The target is a DUF4404 domain-containing protein from Chlorobiaceae: MEKQRLRELLKQLHQELEQTNTVDESTGEVLADLKEDINRLVQEETTIEDEQEGLTERLNDAVGHFEEDHPKLSMVMQHVLDSLARMGF

The starting binder is a nanobody, numbered sequentially along its chain: DVQLVESGGGLVQAGGSLRLSCAASGFTFSFYSMYWGRQAPGKGREWVSFITAVLGNTAYASSVKGRFTISRDNAKNTLYLQMNNLKPEDTALYYCAKLSYGPLGGFEYSWGQGTQVTVSS

In silico complex, binder last:
């Protein structure tokens, strides 16, 4: 149940990341890094258990980059963080 | 099954304050992120604020940031919106919403009937 909900949130995050464009170089680098990390999780090339600490840290850092210009993306990121916290991460 | 009942709306002069409440039933309130949205006459729905279920993180639309405060009381199954320094452009039907996940992996909202807030100049 909790793992299923997280998996659906990660798919939503992946979709939002693919639809997001920016001209800002630093935000673009954060976007590209997240796209790669999230894609590996969605493709099941790695596990949540193996990636959760790094993912949590990266998402906490990234929320501020997207909050003003990409509020929907920032919202999905916060829901992923909340789901990880529910699972004990 | 899900019921969300908003209250606390009314007519208020610009600069005034209102506190909206949303009573929730039919689901485990503490498991879900909750939202306030609004719809002004002749406009589409606009998100206003959300609060996450576990971490309690909040966010606000830029038009209300600094004036509105979202909160929740999980013991009472109640969501709140404190609205200060109200402006005529805040006039709208305000509704709360429960976030769930749709069959295609998107967000799906269940929302209440709303409570009317009217701000006179």
């Amino acid at each position: 149940m909790e793992k299923q909900r997280l998996r659906e949130l990660l798919k939503q995050l992946h979709q939002e990341l693919e639809q997001t464009n920016t001209v800002d170089e630093s935000t673009g680098e954060v976007l590209a890094d997240l796209k790669e990390d999230i894609n590996r999780l969605v493709q099941e090339e790695t596990t949540i258990e193996d990636e959760q600490e790094g993912l949590t840290e990266r998402l906490n850092d990234a929320v501020g980059h997207f909050e003003e210009d990409h509020p929907k993306l920032s919202m999905v990121m916060q829901h992923v963080l909340d789901s990880l916290a529910r699972m004990g991460f | 099954d899900v019921q969300l009942v908003e209250s606390g709306g009314g007519l208020v002069q610009a600069g005034g304050s209102l506190r909206l409440s949303c009573a929730a039933s039919g689901f485990t309130f503490s498991f879900y992120s909750m939202y306030w949205g609004r719809q002004a006459p002749g406009k589409g729905r606009e998100w206003v604020s959300f609060i996450t279920a576990v971490l309690g993180n909040t966010a606000y639309a830029s038009s209300v940031k600094g004036r509105f405060t979202i909160s929740r009381d999980n013991a009472k199954n109640t969501l709140y919106l404190q609205m200060n320094n109200l402006k005529p452009e805040d006039t709208a039907l305000y509704y709360c919403a429960k976030l769930s996940y749709g069959p295609l992996g998107g967000f799906e909202y269940s929302w209440g009937q709303g409570t009317q807030v009217t701000v006179s100049s």

All structures and outcomes here are computed rather than measured, with each effect judged by comparing predicted interfaces.

## Round 1: Gly105 in CDR3

Imagine a binder that differs from the starting design, our first baseline, only by p.Gly105Thr. How does its affinity compare? It is predicted to be roughly unchanged.

Gly105 only grazes the target's Glu8 and Gln12, and threonine finds no lasting partner. Elsewhere, binder Ser33 gains a hydrogen bond to target His79 and binder Trp47 meets target Pro71, without an evident benefit. Glycine stays.

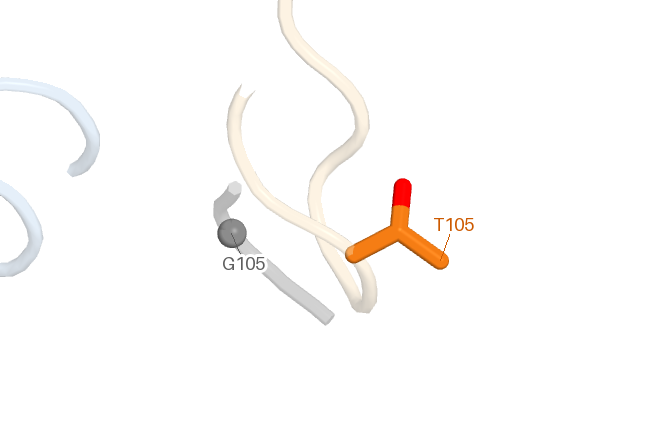
The p.Gly105Thr site, with the old binder laid onto the new pose: the old residue is gray, the new one orange, and target residues, blue in close-ups, are here too distant to be drawn. These views use one predicted model apiece and draw its polar contacts as dashes; some don't hold up in repeat predictions, and the text doesn't count them.

## Round 2: Ala53 in CDR2

After p.Ala53Leu, does the binder hold the target more or less tightly? Far less tightly, the prediction says.

Ala53 hydrogen-bonds through its backbone to the target's Asp82. With leucine, the binder cannot be placed reliably, so there are no new contacts to read. A backbone held this near the target may leave little room for a larger side chain. We keep alanine.

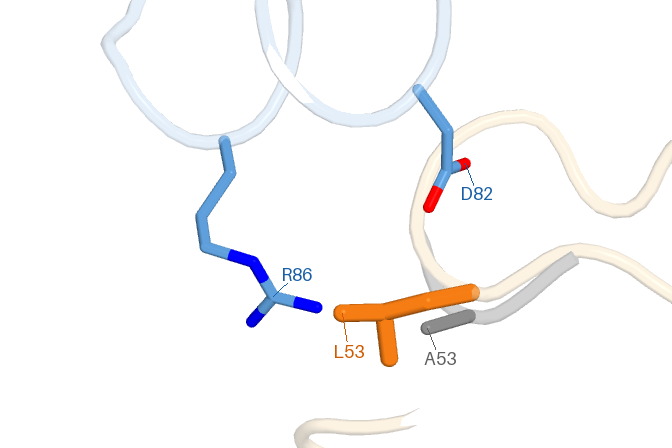
The p.Ala53Leu variant laid onto the earlier pose, with target Asp82 and Arg86.

## Round 3: Ser33 in CDR1

Is p.Ser33Phe an improvement over the baseline? Yes, it is predicted to bind better.

Serine scarcely reaches the target's His79 and Asp82, whereas phenylalanine lies against both and against Gln78. The ring probably fills space that serine leaves empty; even polar residues offer surfaces for packing. The binder's CDR2 adjusts too, giving up some packing while its Asn57 gains a hydrogen bond to target Gln78 and its Ala59 meets target Glu67. Phe33 joins the baseline.

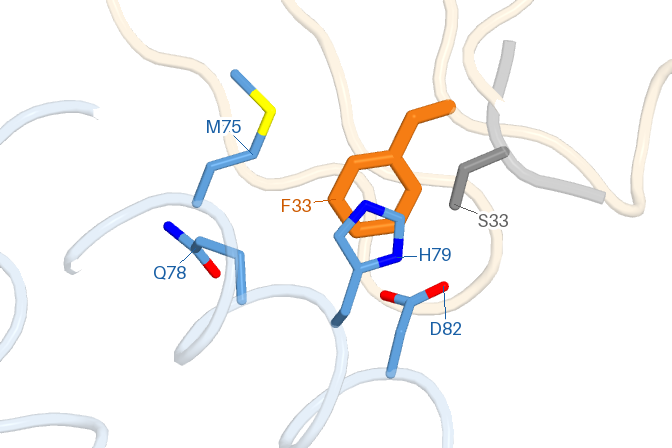
The p.Ser33Phe edit beside target Met75, Gln78, His79 and Asp82.

## Round 4: Phe33 in CDR1

Is it fair to say that p.Phe33Asn outperforms the baseline? No, it is predicted to do far worse.

The ring that covers the target's Gln78, His79 and Asp82 is gone, and no trustworthy arrangement of the complex emerges. Asparagine could in principle hydrogen-bond with such neighbours, but its small amide seems a poor substitute for a broad packing surface. Phe33 stays.

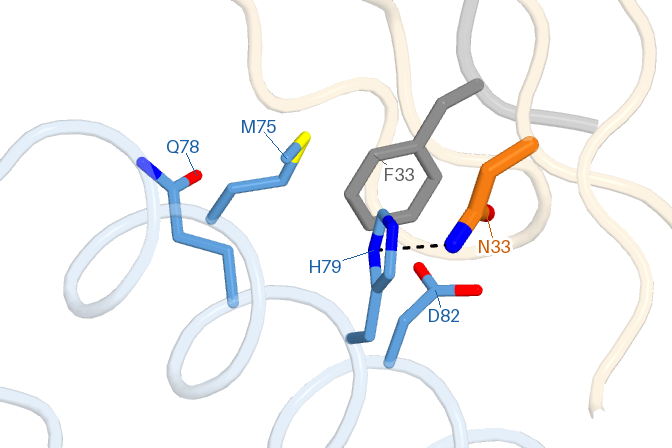
The p.Phe33Asn edit with target Met75, Gln78, His79 and Asp82.

## Round 5: Phe50 in CDR2

Where does p.Phe50Ile land relative to the baseline? Far below it in predicted binding.

Phe50 rests against the target's Met75 and Gln78, while the isoleucine variant's placement is too uncertain to interpret. Both side chains are hydrophobic, so the position apparently asks for something more, perhaps the reach or flat shape of a ring. We retain Phe50.

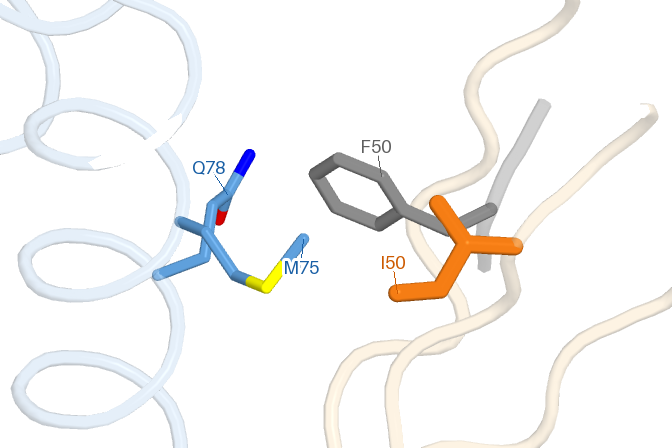
The p.Phe50Ile edit beside target Met75 and Gln78.

## Round 6: Phe31 in CDR1

What does p.Phe31Asp do to binding? Modelled binding becomes stronger.

Phe31 engages the target's Arg86 only through a backbone hydrogen bond. Aspartate keeps that bond and adds a salt bridge to the same arginine, so a ring with no steady partner gives way to a complementary charge. That is the likeliest source of the gain, though binder Leu99 also picks up contact with target His79. Asp31 is carried forward with Phe33.

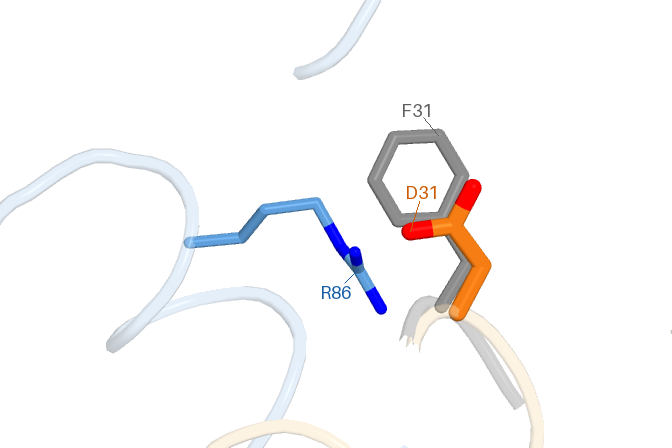
The p.Phe31Asp edit next to target Arg86.

## Round 7: Ala53 in CDR2

Suppose the baseline changes only by p.Ala53Phe. How does affinity compare? It is expected to be lower.

Phenylalanine preserves the backbone hydrogen bond to target Asp82 and adds packing against target Arg86. However, the binder's Asp31 loses its backbone bond to that arginine. The new contact seems to come at the expense of a more useful one, and Ala53 stays.

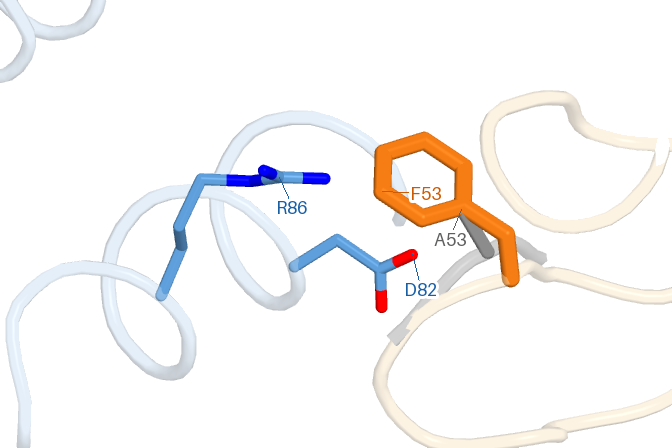
The p.Ala53Phe edit with target Asp82 and Arg86.

## Round 8: Phe33 in CDR1

With p.Phe33Leu, is the binder's grip tighter or looser? Looser, according to the prediction.

Leucine touches the target's Met75, as the binder's Tyr35 now does, but gives up the ring's contacts with target Gln78, His79 and Asp82. Taken with serine and asparagine, this suggests that an aromatic face spans this stretch of helix better than smaller side chains, polar or not. We keep Phe33.

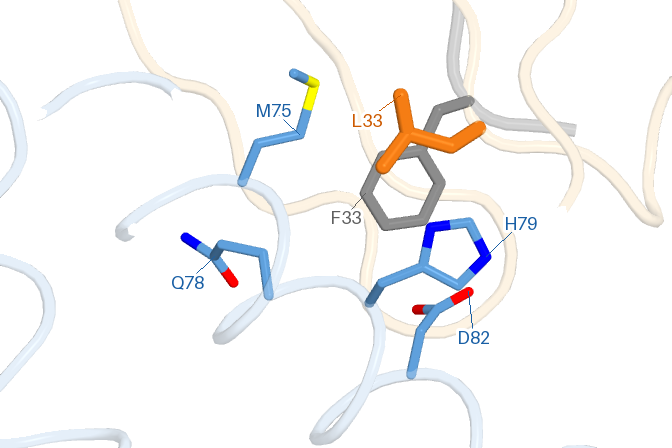
The p.Phe33Leu edit among target Met75, Gln78, His79 and Asp82.

## Round 9: Ala53 in CDR2

Does p.Ala53His improve on the baseline? No, it is a large step backward in predicted binding.

Histidine retains the backbone bond to target Asp82, and binder Leu55 gains packing there. But binder Asp31 loses both its hydrogen bond and its salt bridge to target Arg86, and binder Thr52 loses its hydrogen bond to Asp82. Added bulk probably disturbs this polar network, although size alone cannot explain why phenylalanine costs less than histidine or leucine. Alanine remains.

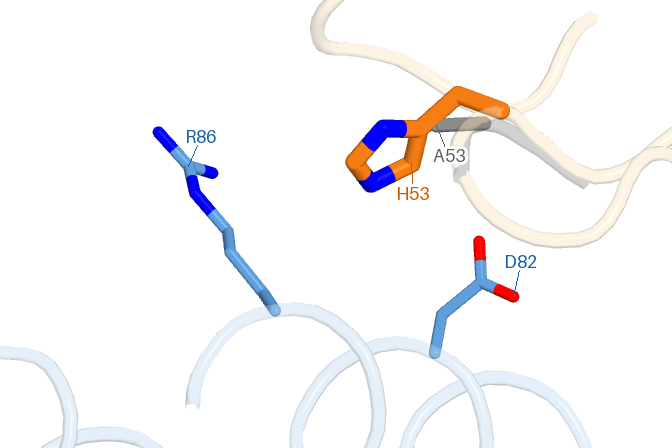
The p.Ala53His edit beside target Asp82 and Arg86.

## Round 10: Phe107 in CDR3

Can we say that p.Phe107Leu outperforms the baseline? No, the two are predicted to be on par.

Phe107 sits against the target's Leu9, Val76 and His79, while leucine leans on target Met75 instead. Binder Tyr35 also gains contact with Met75, and binder Leu99 loses contact with His79. One set of largely hydrophobic contacts appears to compensate for another. The baseline keeps Phe107.

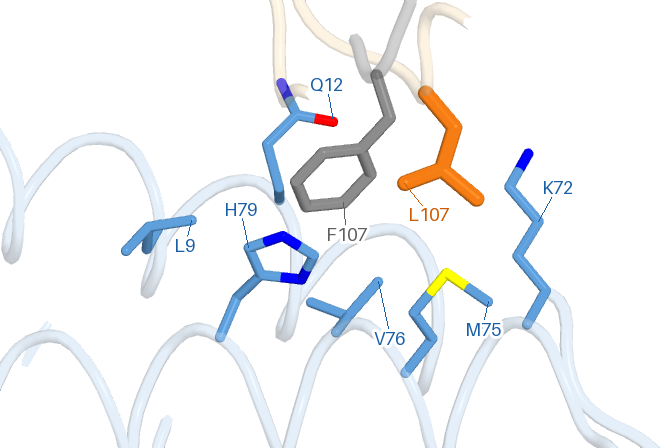
The p.Phe107Leu edit with target residues including Leu9, Met75, Val76 and His79.

## Round 11: Asn57 in CDR2

Where does p.Asn57His stand against the baseline? About level in computed binding.

Asparagine hydrogen-bonds to the target's Gln78. Histidine, which can also donate or accept a hydrogen bond, keeps that link and adds packing against the same glutamine. The extra contact brings no clear advantage, so Asn57 stays.

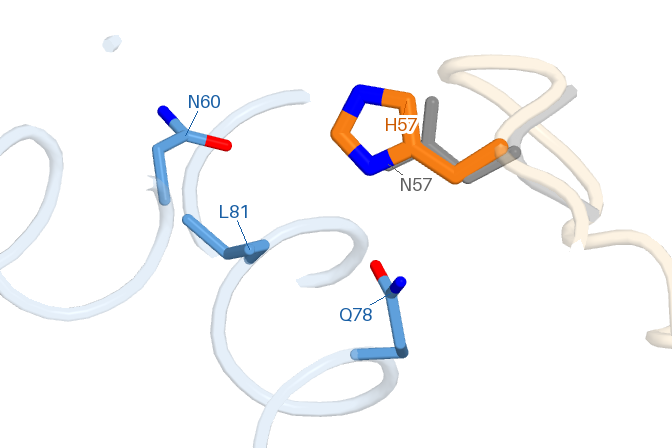
The p.Asn57His edit near target Asn60, Gln78 and Leu81.

## Round 12: Phe107 in CDR3

What consequence does p.Phe107Pro have? Binding is predicted to weaken.

Proline loses the ring's hold on target Leu9, Val76 and His79 and makes no stable contact of its own. Binder Tyr101 takes up contact with Val76 and His79, apparently without covering the loss. Since leucine is tolerated, the likely trouble is proline's short reach or its constraint on the loop's backbone. We retain Phe107.

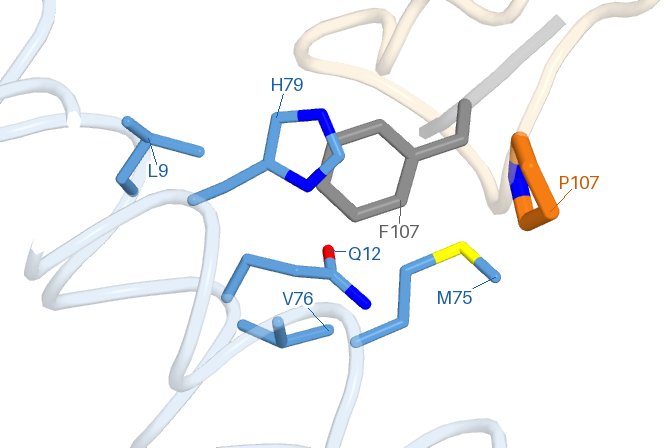
The p.Phe107Pro edit with target Leu9, Gln12, Met75, Val76 and His79.

## Round 13: Ala59 in CDR2

Picture the baseline with p.Ala59Lys as its only change. What happens to affinity? Predicted affinity falls.

Alanine nestles against the target's Glu67. Lysine forms a salt bridge with that glutamate, but the backbone hydrogen bond from binder Tyr60 to Glu67 disappears. A flexible charged side chain is costly to fix in place and strip of water, and the bridge may not repay both that cost and the lost bond. Ala59 stays.

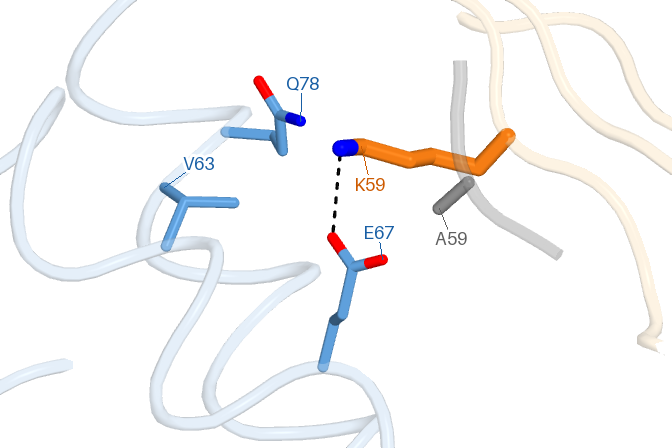
The p.Ala59Lys edit near target Val63, Glu67 and Gln78.

## Round 14: Phe50 in CDR2

After p.Phe50Val, does the binder hold on more or less firmly? Less firmly, as modelled.

Valine still touches the target's Met75 but no longer reaches its Gln78, supporting the idea that the ring is useful because it spans both. The contacts do not explain why valine suffers less than the larger isoleucine. Phe50 remains.

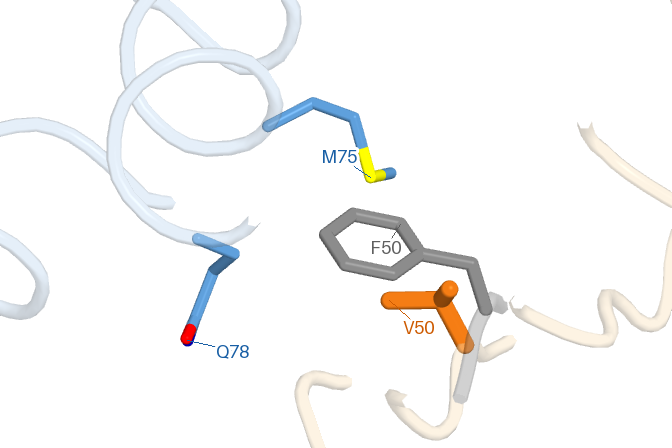
The p.Phe50Val edit beside target Met75 and Gln78.

## Round 15: Gly106 in CDR3

Is p.Gly106Trp an improvement over the baseline? No, predicted binding is about the same.

Glycine only brushes the target's Gln12, and tryptophan, for all its size, makes no persistent contact. Binder Tyr35 gains packing with target Met75, while binder Thr52 loses its hydrogen bond to target Asp82. As at binder position 105, a larger side chain seems to offer little without a surface to meet. We keep glycine.

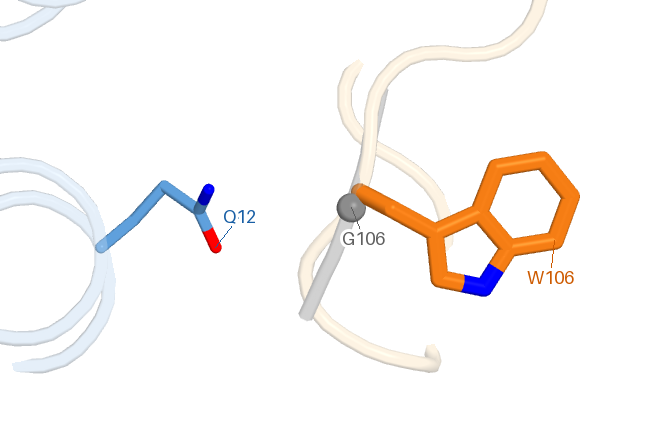
The p.Gly106Trp edit with target Gln12.

## Round 16: Asn57 in CDR2

Is it accurate to say that p.Asn57Ser outperforms the baseline? No, its computed binding is comparable.

The shorter serine loses the hydrogen bond to target Gln78 and keeps only a glancing contact. Together with the histidine result, this suggests that the link contributes little, perhaps because water can satisfy the same groups. Asn57 is retained.

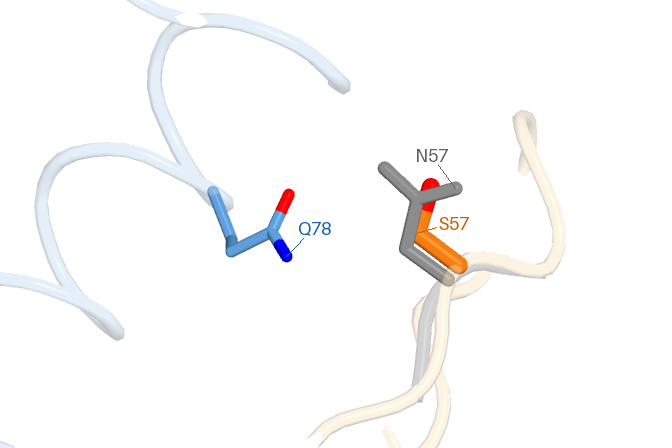
The p.Asn57Ser edit next to target Gln78.

## Round 17: Leu99 in CDR3

Where does p.Leu99Val land relative to the baseline? Above it in predicted binding.

Leucine contacts the target's Met75 and His79, and valine keeps only Met75. Yet the binder's Phe33 and Tyr35 now both settle against that methionine, even as its Thr52 loses the hydrogen bond to target Asp82. The smaller side chain may let the rings close around Met75, a flexible, sulfur-containing partner that suits aromatic faces. Val99 is carried forward.

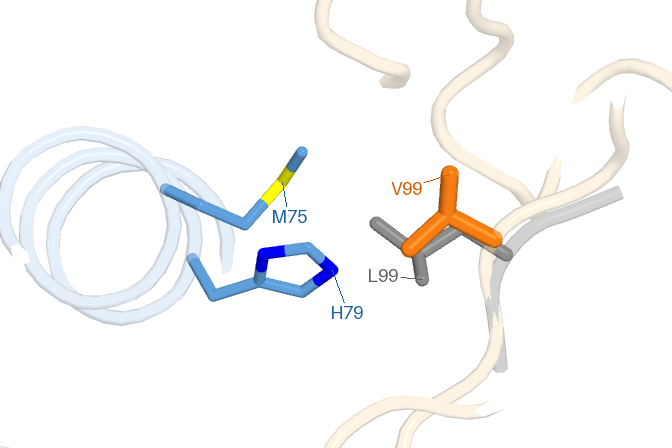
The p.Leu99Val edit beside target Met75 and His79.

## What this target wants from a binder

The highest-ranked variant in the series combines p.Phe31Asp, p.Ser33Phe and p.Leu99Val. It is predicted to bind far better than the start, and its interface is modelled with confidence.

Its sequence is: DVQLVESGGGLVQAGGSLRLSCAASGFTFSDYFMYWGRQAPGKGREWVSFITAVLGNTAYASSVKGRFTISRDNAKNTLYLQMNNLKPEDTALYYCAKVSYGPLGGFEYSWGQGTQVTVSS

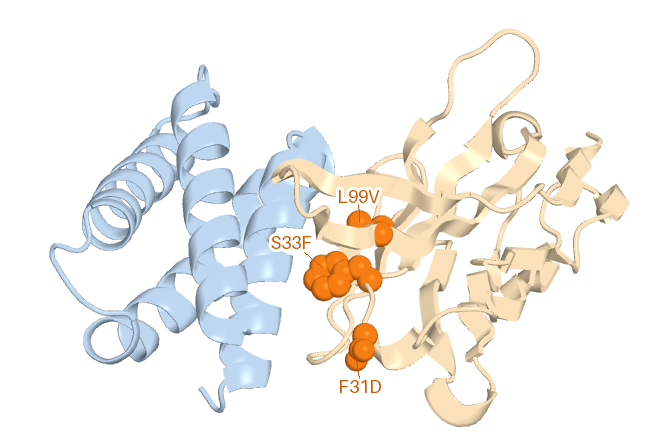
The whole final complex, with the target pale blue, the binder pale orange and the side chains that differ from the start as orange spheres.

The predictions favor aromatic and hydrophobic packing over the target's helical Met75, Val76, Gln78 and His79. On the binder, that means phenylalanine at 33 and 50, a compact valine at 99, and a sizeable hydrophobic residue at 107, where leucine does about as well as phenylalanine.

Around this core, they favor polar contacts that leave backbone hydrogen bonds intact. Binder Asp31 pairs with target Arg86, and the backbone of binder residues 53 to 55 holds target Asp82, with a small alanine preferred at 53. Alanine also suits binder position 59 better than lysine, leaving the neighbouring Tyr60 bonded to target Glu67.

Binder positions 57, 105 and 106 tolerate the edits tried but gain nothing clear from them. The predictions argue against bulk at 53, replacing the ring at 33 or 50 with a smaller side chain, proline at 107, and a salt bridge at 59 that comes at the cost of a backbone hydrogen bond.